The target was a DUF5348 domain-containing protein from Paenibacillaceae.

Target sequence: MRKNAFLTYDPSKDQWGVKLRGRWYRMSCGERFGLKIGRTYVGCRLELDTTWYVELPDNTRFILHPRSAYSVSVEA

Starting antibody Fv, numbered sequentially along each chain: VH: EVKLVESGGGLVKPGGSLKLSCAASGFTVNDYLMSWIRQTPEKRLEWVATISGVKSYTYYPDSVKGRFTISKDNARNTLYLQMSSLRSGDTALYYCTRTDVDILAMDVWGQGTTVTVSS VL: DVLMTQTPLSLPVSLGDQASISCRSSQSLDNGITAILLEWYLQKPGQSPKLLIYKVSDRFSGVPDRFSGSGSGTDFTLKISRVEAEDLGVYYCFQATGEPETFGSGTKLEIK

Here is the predicted structure of the unmutated complex.
Amino acid sequence: MRKNAFLTYDPSKDQWGVKLRGRWYRMSCGERFGLKIGRTYVGCRLELDTTWYVELPDNTRFILHPRSAYSVSVEA
Amino acid sequence: EVKLVESGGGLVKPGGSLKLSCAASGFTVNDYLMSWIRQTPEKRLEWVATISGVKSYTYYPDSVKGRFTISKDNARNTLYLQMSSLRSGDTALYYCTRTDVDILAMDVWGQGTTVTVSS
Amino acid sequence: DVLMTQTPLSLPVSLGDQASISCRSSQSLDNGITAILLEWYLQKPGQSPKLLIYKVSDRFSGVPDRFSGSGSGTDFTLKISRVEAEDLGVYYCFQATGEPETFGSGTKLEIK
């Protein structure tokens, strides 16, 4: 589990990914990771409908904004 | 040489319409987040619209939502702002900007084009 | 909306002085979810704004190291360690952490 990674948007490919050790890795639809909310990481799943969002455990859709960088934890 | 050049500004009566253009050179518009920012006569800067890269997601503040439409023409490498139902409060110098994904900030600005809404 | 309040509105200096410009947000820009997107722009007379600082403290390419940004929460500061003539103009802070993105009202750096 790697914490304090940032999930960022690539507008040239319509993809989200994380930068690990200077290299950007694409995150696929359906892939699970931790989204930092406050001091804790909440398990979520990346999805695409009309726009990109993550599905939280309570089935809430958290819409991702392409200008934002989200704090995440990912499997190493 | 990365450059943005705005055009299409002018004098318009309230309730009128105007379409602004922003020609890009030195990079491909479709690869970046592109925005319109305006500067009022009081020198306040305001965000007006953003369009994303290849999927063309669009974003607007409430003050212009429903009246302004950001778009682009990839073949011409050009960004547009279609403005309608113009009000005196829309009088401003309109800039287009590019946001670099690596820094998440507006690293390229044009020189602006002036829109004046007056009776 | 996140209101960005800059102080002072006007900052008269002599060349070589240190300058400090404050930007205060109406809500914390540390939302516990995203990176803090707080930026500083300089607009010289007759020019478009130019990026100086992004992500609170990172200098954009070509920006001299006499410029430094700092802050967290609601309070952010731009410092210029030794003001030069090319530094004169209006400084704007900008936040993109909260929707809608918003600019500060501006601080004019000018000669005494």

All structures and binding outcomes here were predicted by computation, not measured in an experiment.

## Variant 1: light-chain CDR1

Light-chain I33L/T34V was predicted to weaken binding relative to the starting design, the initial running best. Light-chain L33 kept isoleucine's packing against target F62 and Y70 and its backbone hydrogen bond to S71, and also reached target L35. Light-chain V34 met target Y70 as threonine had. These contacts did not explain the loss.

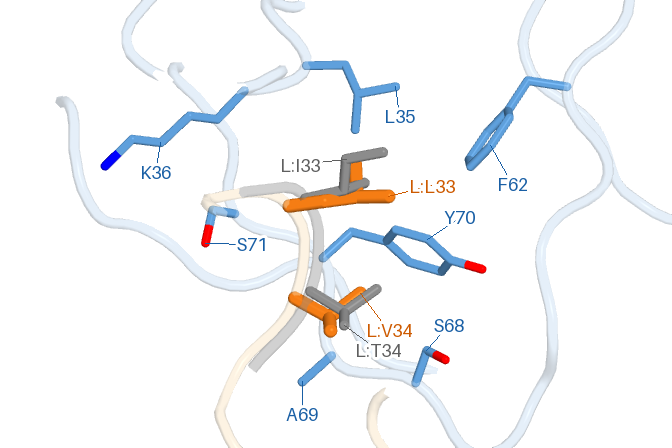
Light-chain I33L/T34V near target F62, Y70 and S71, with old side chains gray, new ones orange and target residues blue. Only one of the repeated predictions is pictured each time, with dashes for its possible hydrogen bonds; a bond that most other predictions lack is treated as absent in the text.

## Variant 2: heavy-chain CDR1 and CDR2

The heavy-chain N30D/L33G/V54I variant was modelled to associate far less readily than the running best, and could not be placed reliably. Heavy-chain L33 had rested against target P66 and R67, V54 against target S12, K13 and D14, and N30 at the interface's edge. Glycine may have left a hollow, though no substitution was tested alone.

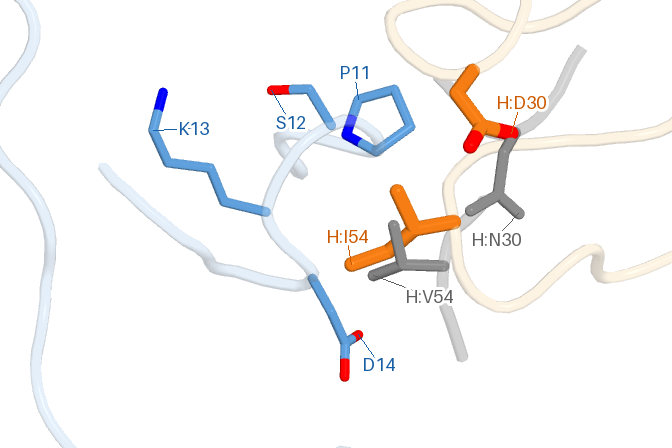
Heavy-chain N30D/V54I beside target P11, S12, K13 and D14.

## Variant 3: charges on both chains

With heavy-chain Y59D and light-chain E39R, the antibody was predicted to bind about as strongly as the running best, which was retained. The aspartate traded tyrosine's packing against target H65 and P66 for a salt bridge to R67, perhaps an even exchange. Light-chain position 39 had no consistent contact before or after.

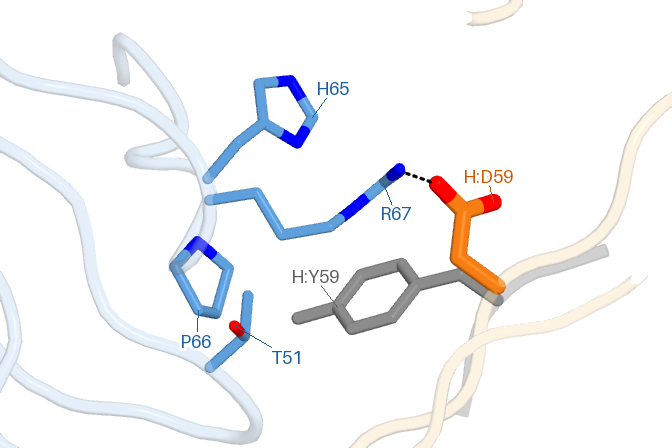
Heavy-chain Y59D with target H65, P66 and R67.

## Variant 4: two tyrosines and an aspartate

Under heavy-chain L104Y and light-chain G32Y/L37D, predicted affinity went down, and the binding geometry became uncertain. Heavy-chain L104 had leaned on target R67 and A69, while light-chain L37 grazed that loop. Light-chain G32 had made a backbone hydrogen bond to target G38, possibly helped by glycine's flexibility.

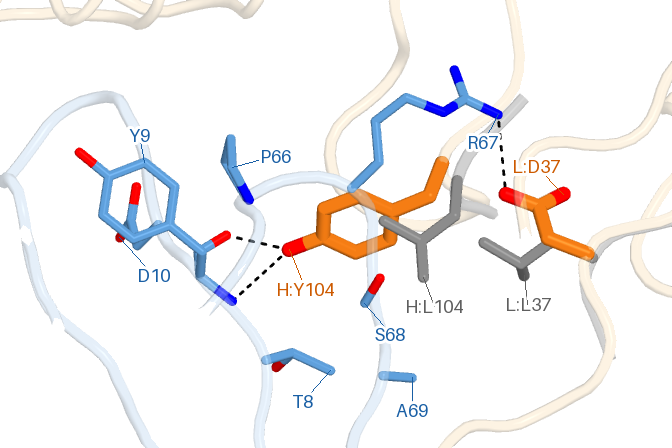
Heavy-chain L104Y and light-chain L37D near target R67, S68 and A69.

## Variant 5: closely related residues

Heavy-chain Y59F with light-chain G32S/E99D weakened computed binding and left no dependable pose. Heavy-chain Y59, beside target H65, lost its hydroxyl, and the flexible light-chain G32 gained a side chain. Light-chain E99 had hydrogen-bonded to target H65, which a shorter aspartate might struggle to reach.

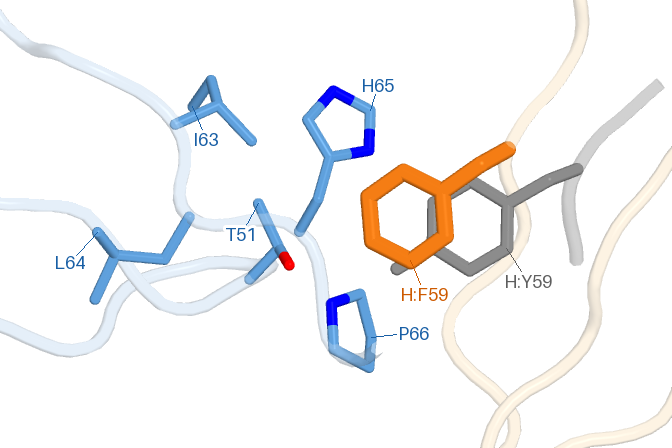
Heavy-chain Y59F beside target H65 and P66.

## Variant 6: heavy-chain positions 53 and 105

The heavy-chain G53A/A105Y variant was expected to associate far less readily than the running best. Heavy-chain G53 had only brushed target P11, and A105 had no regular target contact. Added bulk may have distorted the antibody's loops, but the new complex was too uncertain to tell.

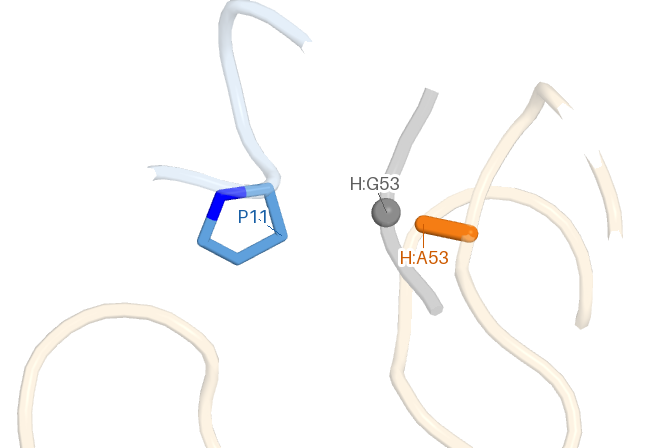
Heavy-chain G53A next to target P11.

## Variant 7: threonine and proline

Assessed against the target, heavy-chain V54T/A105P was predicted to bind less strongly than the running best, with no clear placement. Heavy-chain V54 had combined side-chain packing with a backbone hydrogen bond to target P11. Threonine has a similar shape but is polar, and proline restricts the backbone; either could have mattered.

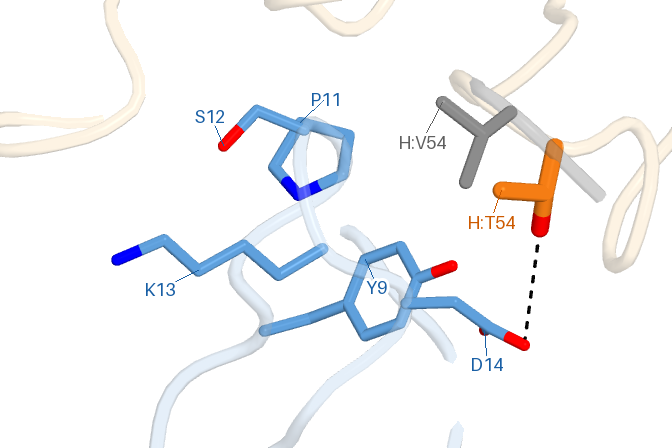
Heavy-chain V54T alongside target P11 through D14.

## Variant 8: heavy-chain CDR2

Under heavy-chain K55Y/Y57Q, predicted affinity fell steeply. Both original residues had touched target D14, and heavy-chain Y57 had also hydrogen-bonded to it while lying against target T51 and W52. The new contacts were unresolved, but losing that ring and a positive charge near the aspartate were plausible costs.

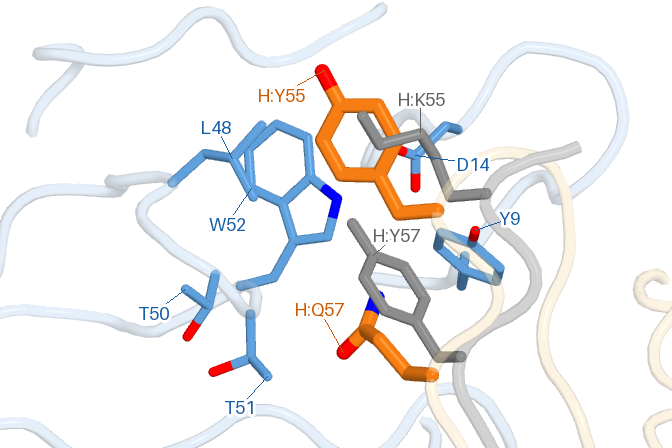
Heavy-chain K55Y/Y57Q with target D14, T51 and W52.

## Variant 9: CDR1 of both chains

Heavy-chain L33K with light-chain G32S/E39G greatly weakened modelled binding, and no trustworthy pose emerged. Lysine put a positive charge where leucine had met target P66 and R67, suggesting repulsion from the arginine. The light chain also lost the glycine that bonded to target G38.

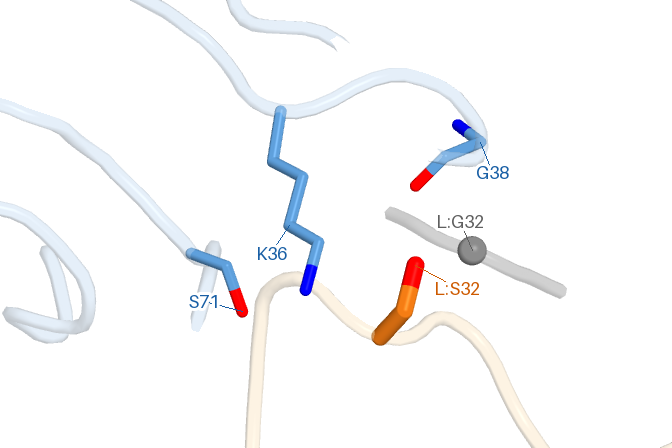
Light-chain G32S laid onto the earlier design's pose, near target K36, G38 and S71.

## Variant 10: across the heavy-chain loops

The heavy-chain L33F/S52I/T99S variant was predicted to associate more readily and became the running best. Heavy-chain F33 kept leucine's contacts with target P66 and R67 and added P11. Where serine had skimmed target Y9, heavy-chain I52 packed against it and against target P66 and R67. Heavy-chain position 99 still made no steady contact.

Broader nonpolar coverage of the target's rings probably helped, although no substitution was isolated. Elsewhere, heavy-chain Y57 exchanged target T51 and W52 for Y9, and heavy-chain D102 gained a salt bridge to target K19.

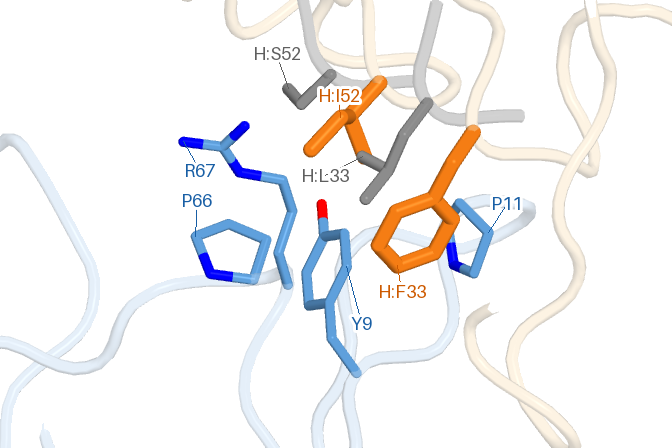
Heavy-chain L33F/S52I with target Y9, P11, P66 and R67.

## Variant 11: leucine and tyrosine

With heavy-chain G53L and light-chain E99Y, the antibody was computed to bind far less strongly than the running best, and its position was uncertain. Light-chain E99 had by then formed a salt bridge with target R67, which tyrosine could not supply. Enlarging heavy-chain G53 may also have crowded the loop near target P11.

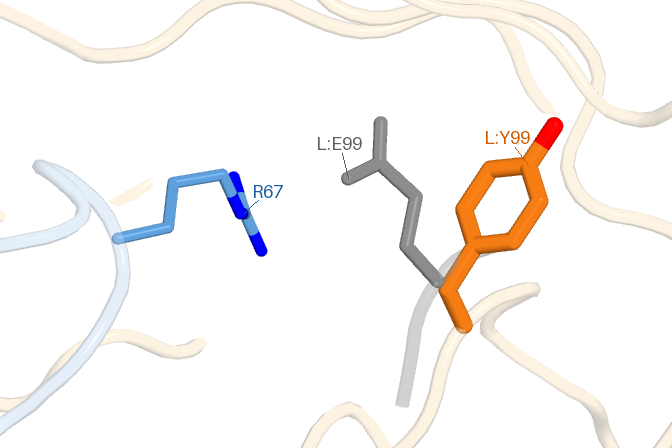
Light-chain E99Y beside target R67.

## Variant 12: glutamate, tryptophan and serine

Under heavy-chain D102E and light-chain I33W/A35S, expected affinity declined. Heavy-chain E102 preserved the salt bridge to target K19, and light-chain W33 retained isoleucine's partners. Light-chain S35 kept the backbone bond to target A69 but lost alanine's contact with target F6, suggesting that this ring preferred a nonpolar neighbor.

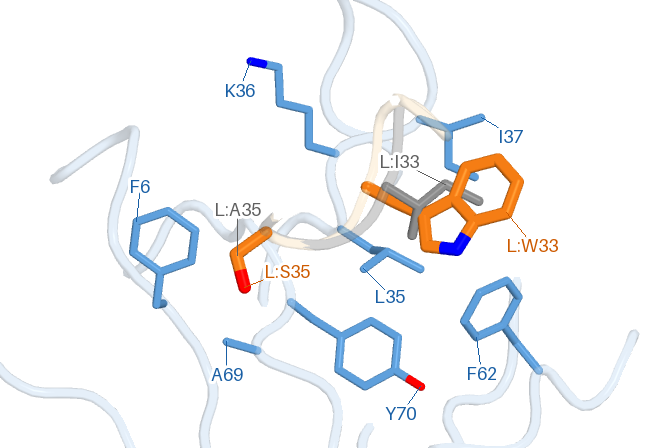
Light-chain I33W/A35S near target F6, F62, A69 and Y70.

## Variant 13: heavy-chain CDR2 and light-chain CDR1

Heavy-chain G53I with light-chain I33Y/L37Q sharply weakened predicted binding, leaving no contacts that could be trusted. Light-chain I33 had sat against target F62 and Y70, while light-chain L37 had grazed target R67. As in variants 6 and 11, a large loss accompanied replacing heavy-chain G53, hinting at a need for glycine.

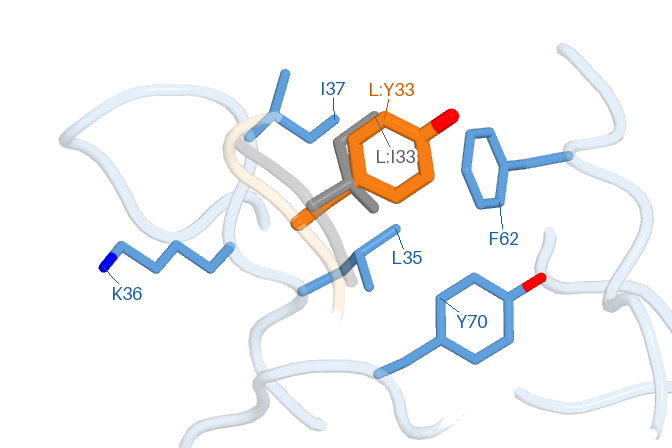
Light-chain I33Y among target I37, F62 and Y70.

## Variant 14: two light-chain leucines

The light-chain A35L/E99L variant was modelled to associate more readily and was carried forward as the running best. Light-chain L35 kept alanine's contact with target F6 and backbone bond to A69, and added packing against A69. Light-chain L99 settled against target H65 in place of glutamate's salt bridge to R67.

The bridge from heavy-chain D102 to target K19 also disappeared. Added nonpolar contact apparently outweighed both lost charge pairs, though the leucines' contributions could not be separated.

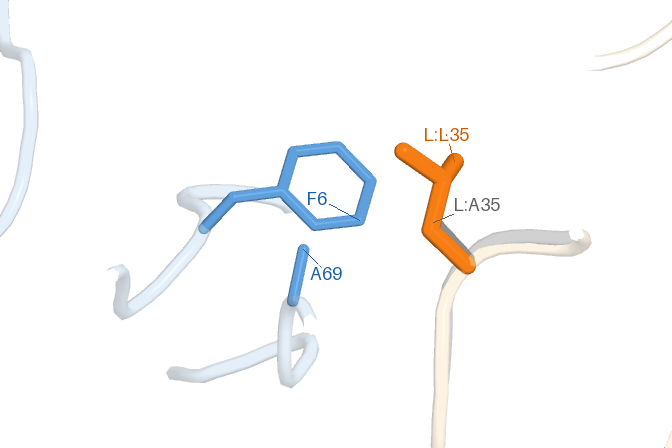
Light-chain A35L with target F6 and A69.

## Variant 15: aspartate and tyrosine

Assessed together, heavy-chain S99D and light-chain I33Y gave weaker predicted binding than the running best. Heavy-chain D99 formed a salt bridge to target R67, which serine had only brushed. Light-chain Y33 still met target F62 and Y70 but lost I37. Poorer fit there, or the cost of burying a charge, may have outweighed the bridge.

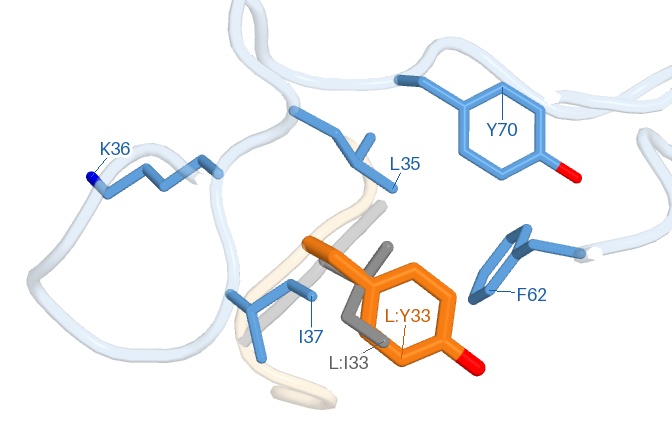
Light-chain I33Y near target L35, I37, F62 and Y70.

## Variant 16: three leucines replaced

Under heavy-chain L104Q and light-chain L35W/L99R, computed affinity dropped substantially. Light-chain R99 left target H65 and hydrogen-bonded to S68, but sat close to the like-charged target R67. Light-chain W35 kept leucine's contacts, yet nearby I33 lost its backbone bond to target S71. Repulsion and crowding were both plausible, while heavy-chain position 104 stayed peripheral.

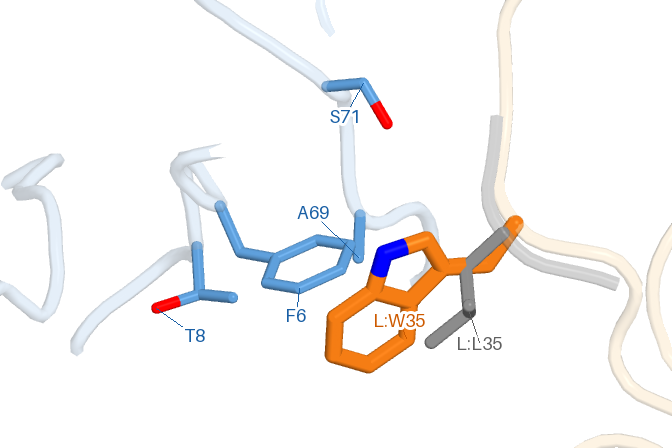
Light-chain L35W beside target F6, T8, A69 and S71.

## Variant 17: a hydroxyl and two amides

Heavy-chain F33Y/S99N with light-chain I33N was predicted to weaken binding greatly. Heavy-chain Y33 kept its packing and added a hydrogen bond to the target P66 backbone, while heavy-chain N99 remained marginal. Light-chain N33 held its backbone bond but lost target I37, F62 and Y70. Uncovering that hydrophobic patch seemed the likeliest cost, and the bond from light-chain G32 to target G38 also vanished.

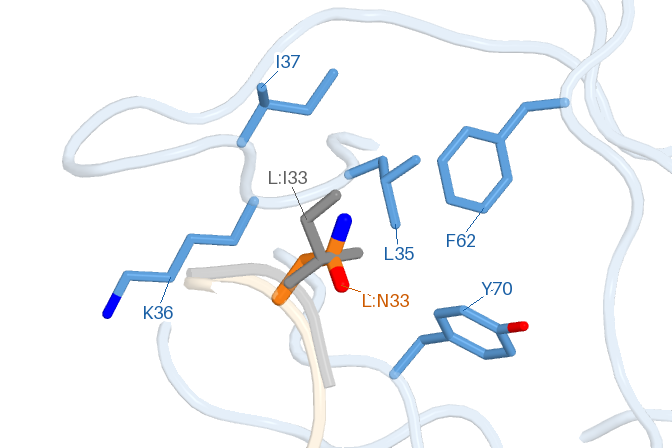
Light-chain I33N with target I37, F62 and Y70.

## Variant 18: heavy-chain positions 30, 32 and 54

The heavy-chain N30I/Y32N/V54A variant was expected to associate less readily than the running best. Heavy-chain I30 gained packing against target S12, while the shortened A54 lost it, and heavy-chain position 32 still only grazed target P11. Heavy-chain F33 also lost target P66, and light-chain L99 lost target H65, suggesting a wider shift in fit.

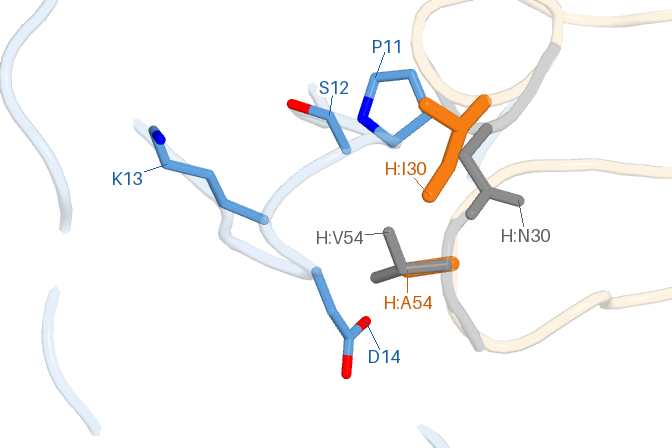
Heavy-chain N30I/V54A near target P11, S12, K13 and D14.

## What this target wanted

The best design overall was variant 14, carrying heavy-chain L33F/S52I/T99S and light-chain A35L/E99L. Its predicted binding was far better than the starting design's, with moderate confidence in the modelled interface.

Final sequence: VH: EVKLVESGGGLVKPGGSLKLSCAASGFTVNDYFMSWIRQTPEKRLEWVATIIGVKSYTYYPDSVKGRFTISKDNARNTLYLQMSSLRSGDTALYYCTRSDVDILAMDVWGQGTTVTVSS VL: DVLMTQTPLSLPVSLGDQASISCRSSQSLDNGITLILLEWYLQKPGQSPKLLIYKVSDRFSGVPDRFSGSGSGTDFTLKISRVEAEDLGVYYCFQATGLPETFGSGTKLEIK

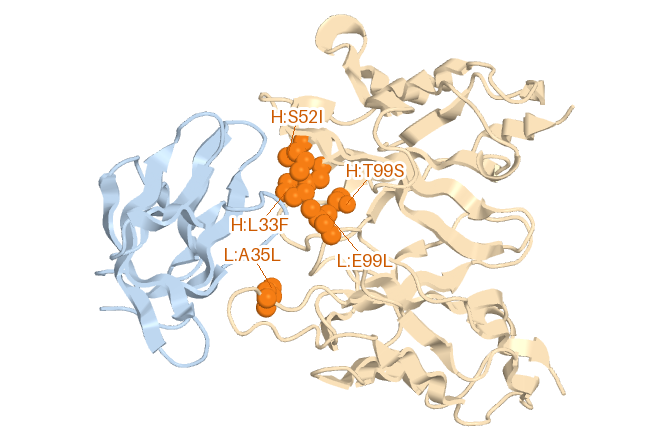
The final complex, with the target pale blue, the antibody pale orange and side chains that differ from the start as orange spheres.

On the heavy chain, the predictions favored an aromatic residue at 33 together with a branched hydrophobic one at 52, covering target Y9, P11, P66 and R67. Around them, the best design retained heavy-chain G53, V54 with its backbone bond to target P11, and K55 and Y57 at target D14.

On the light chain, they favored G32, I33 and L35, whose backbones bonded to target G38, S71 and A69 respectively. Aliphatic side chains appeared to suit the surface: light-chain I33 on target I37, F62 and Y70, light-chain L35 on target F6, and light-chain L99 on target H65.

The predictions argued against enlarging heavy-chain G53, putting polar or bulky aromatic residues at light-chain 33 or 35, and bringing positive charge near target R67. New salt bridges or hydrogen bonds did not guarantee a predicted gain. Because every variant combined substitutions, these preferences for individual positions remained inferences.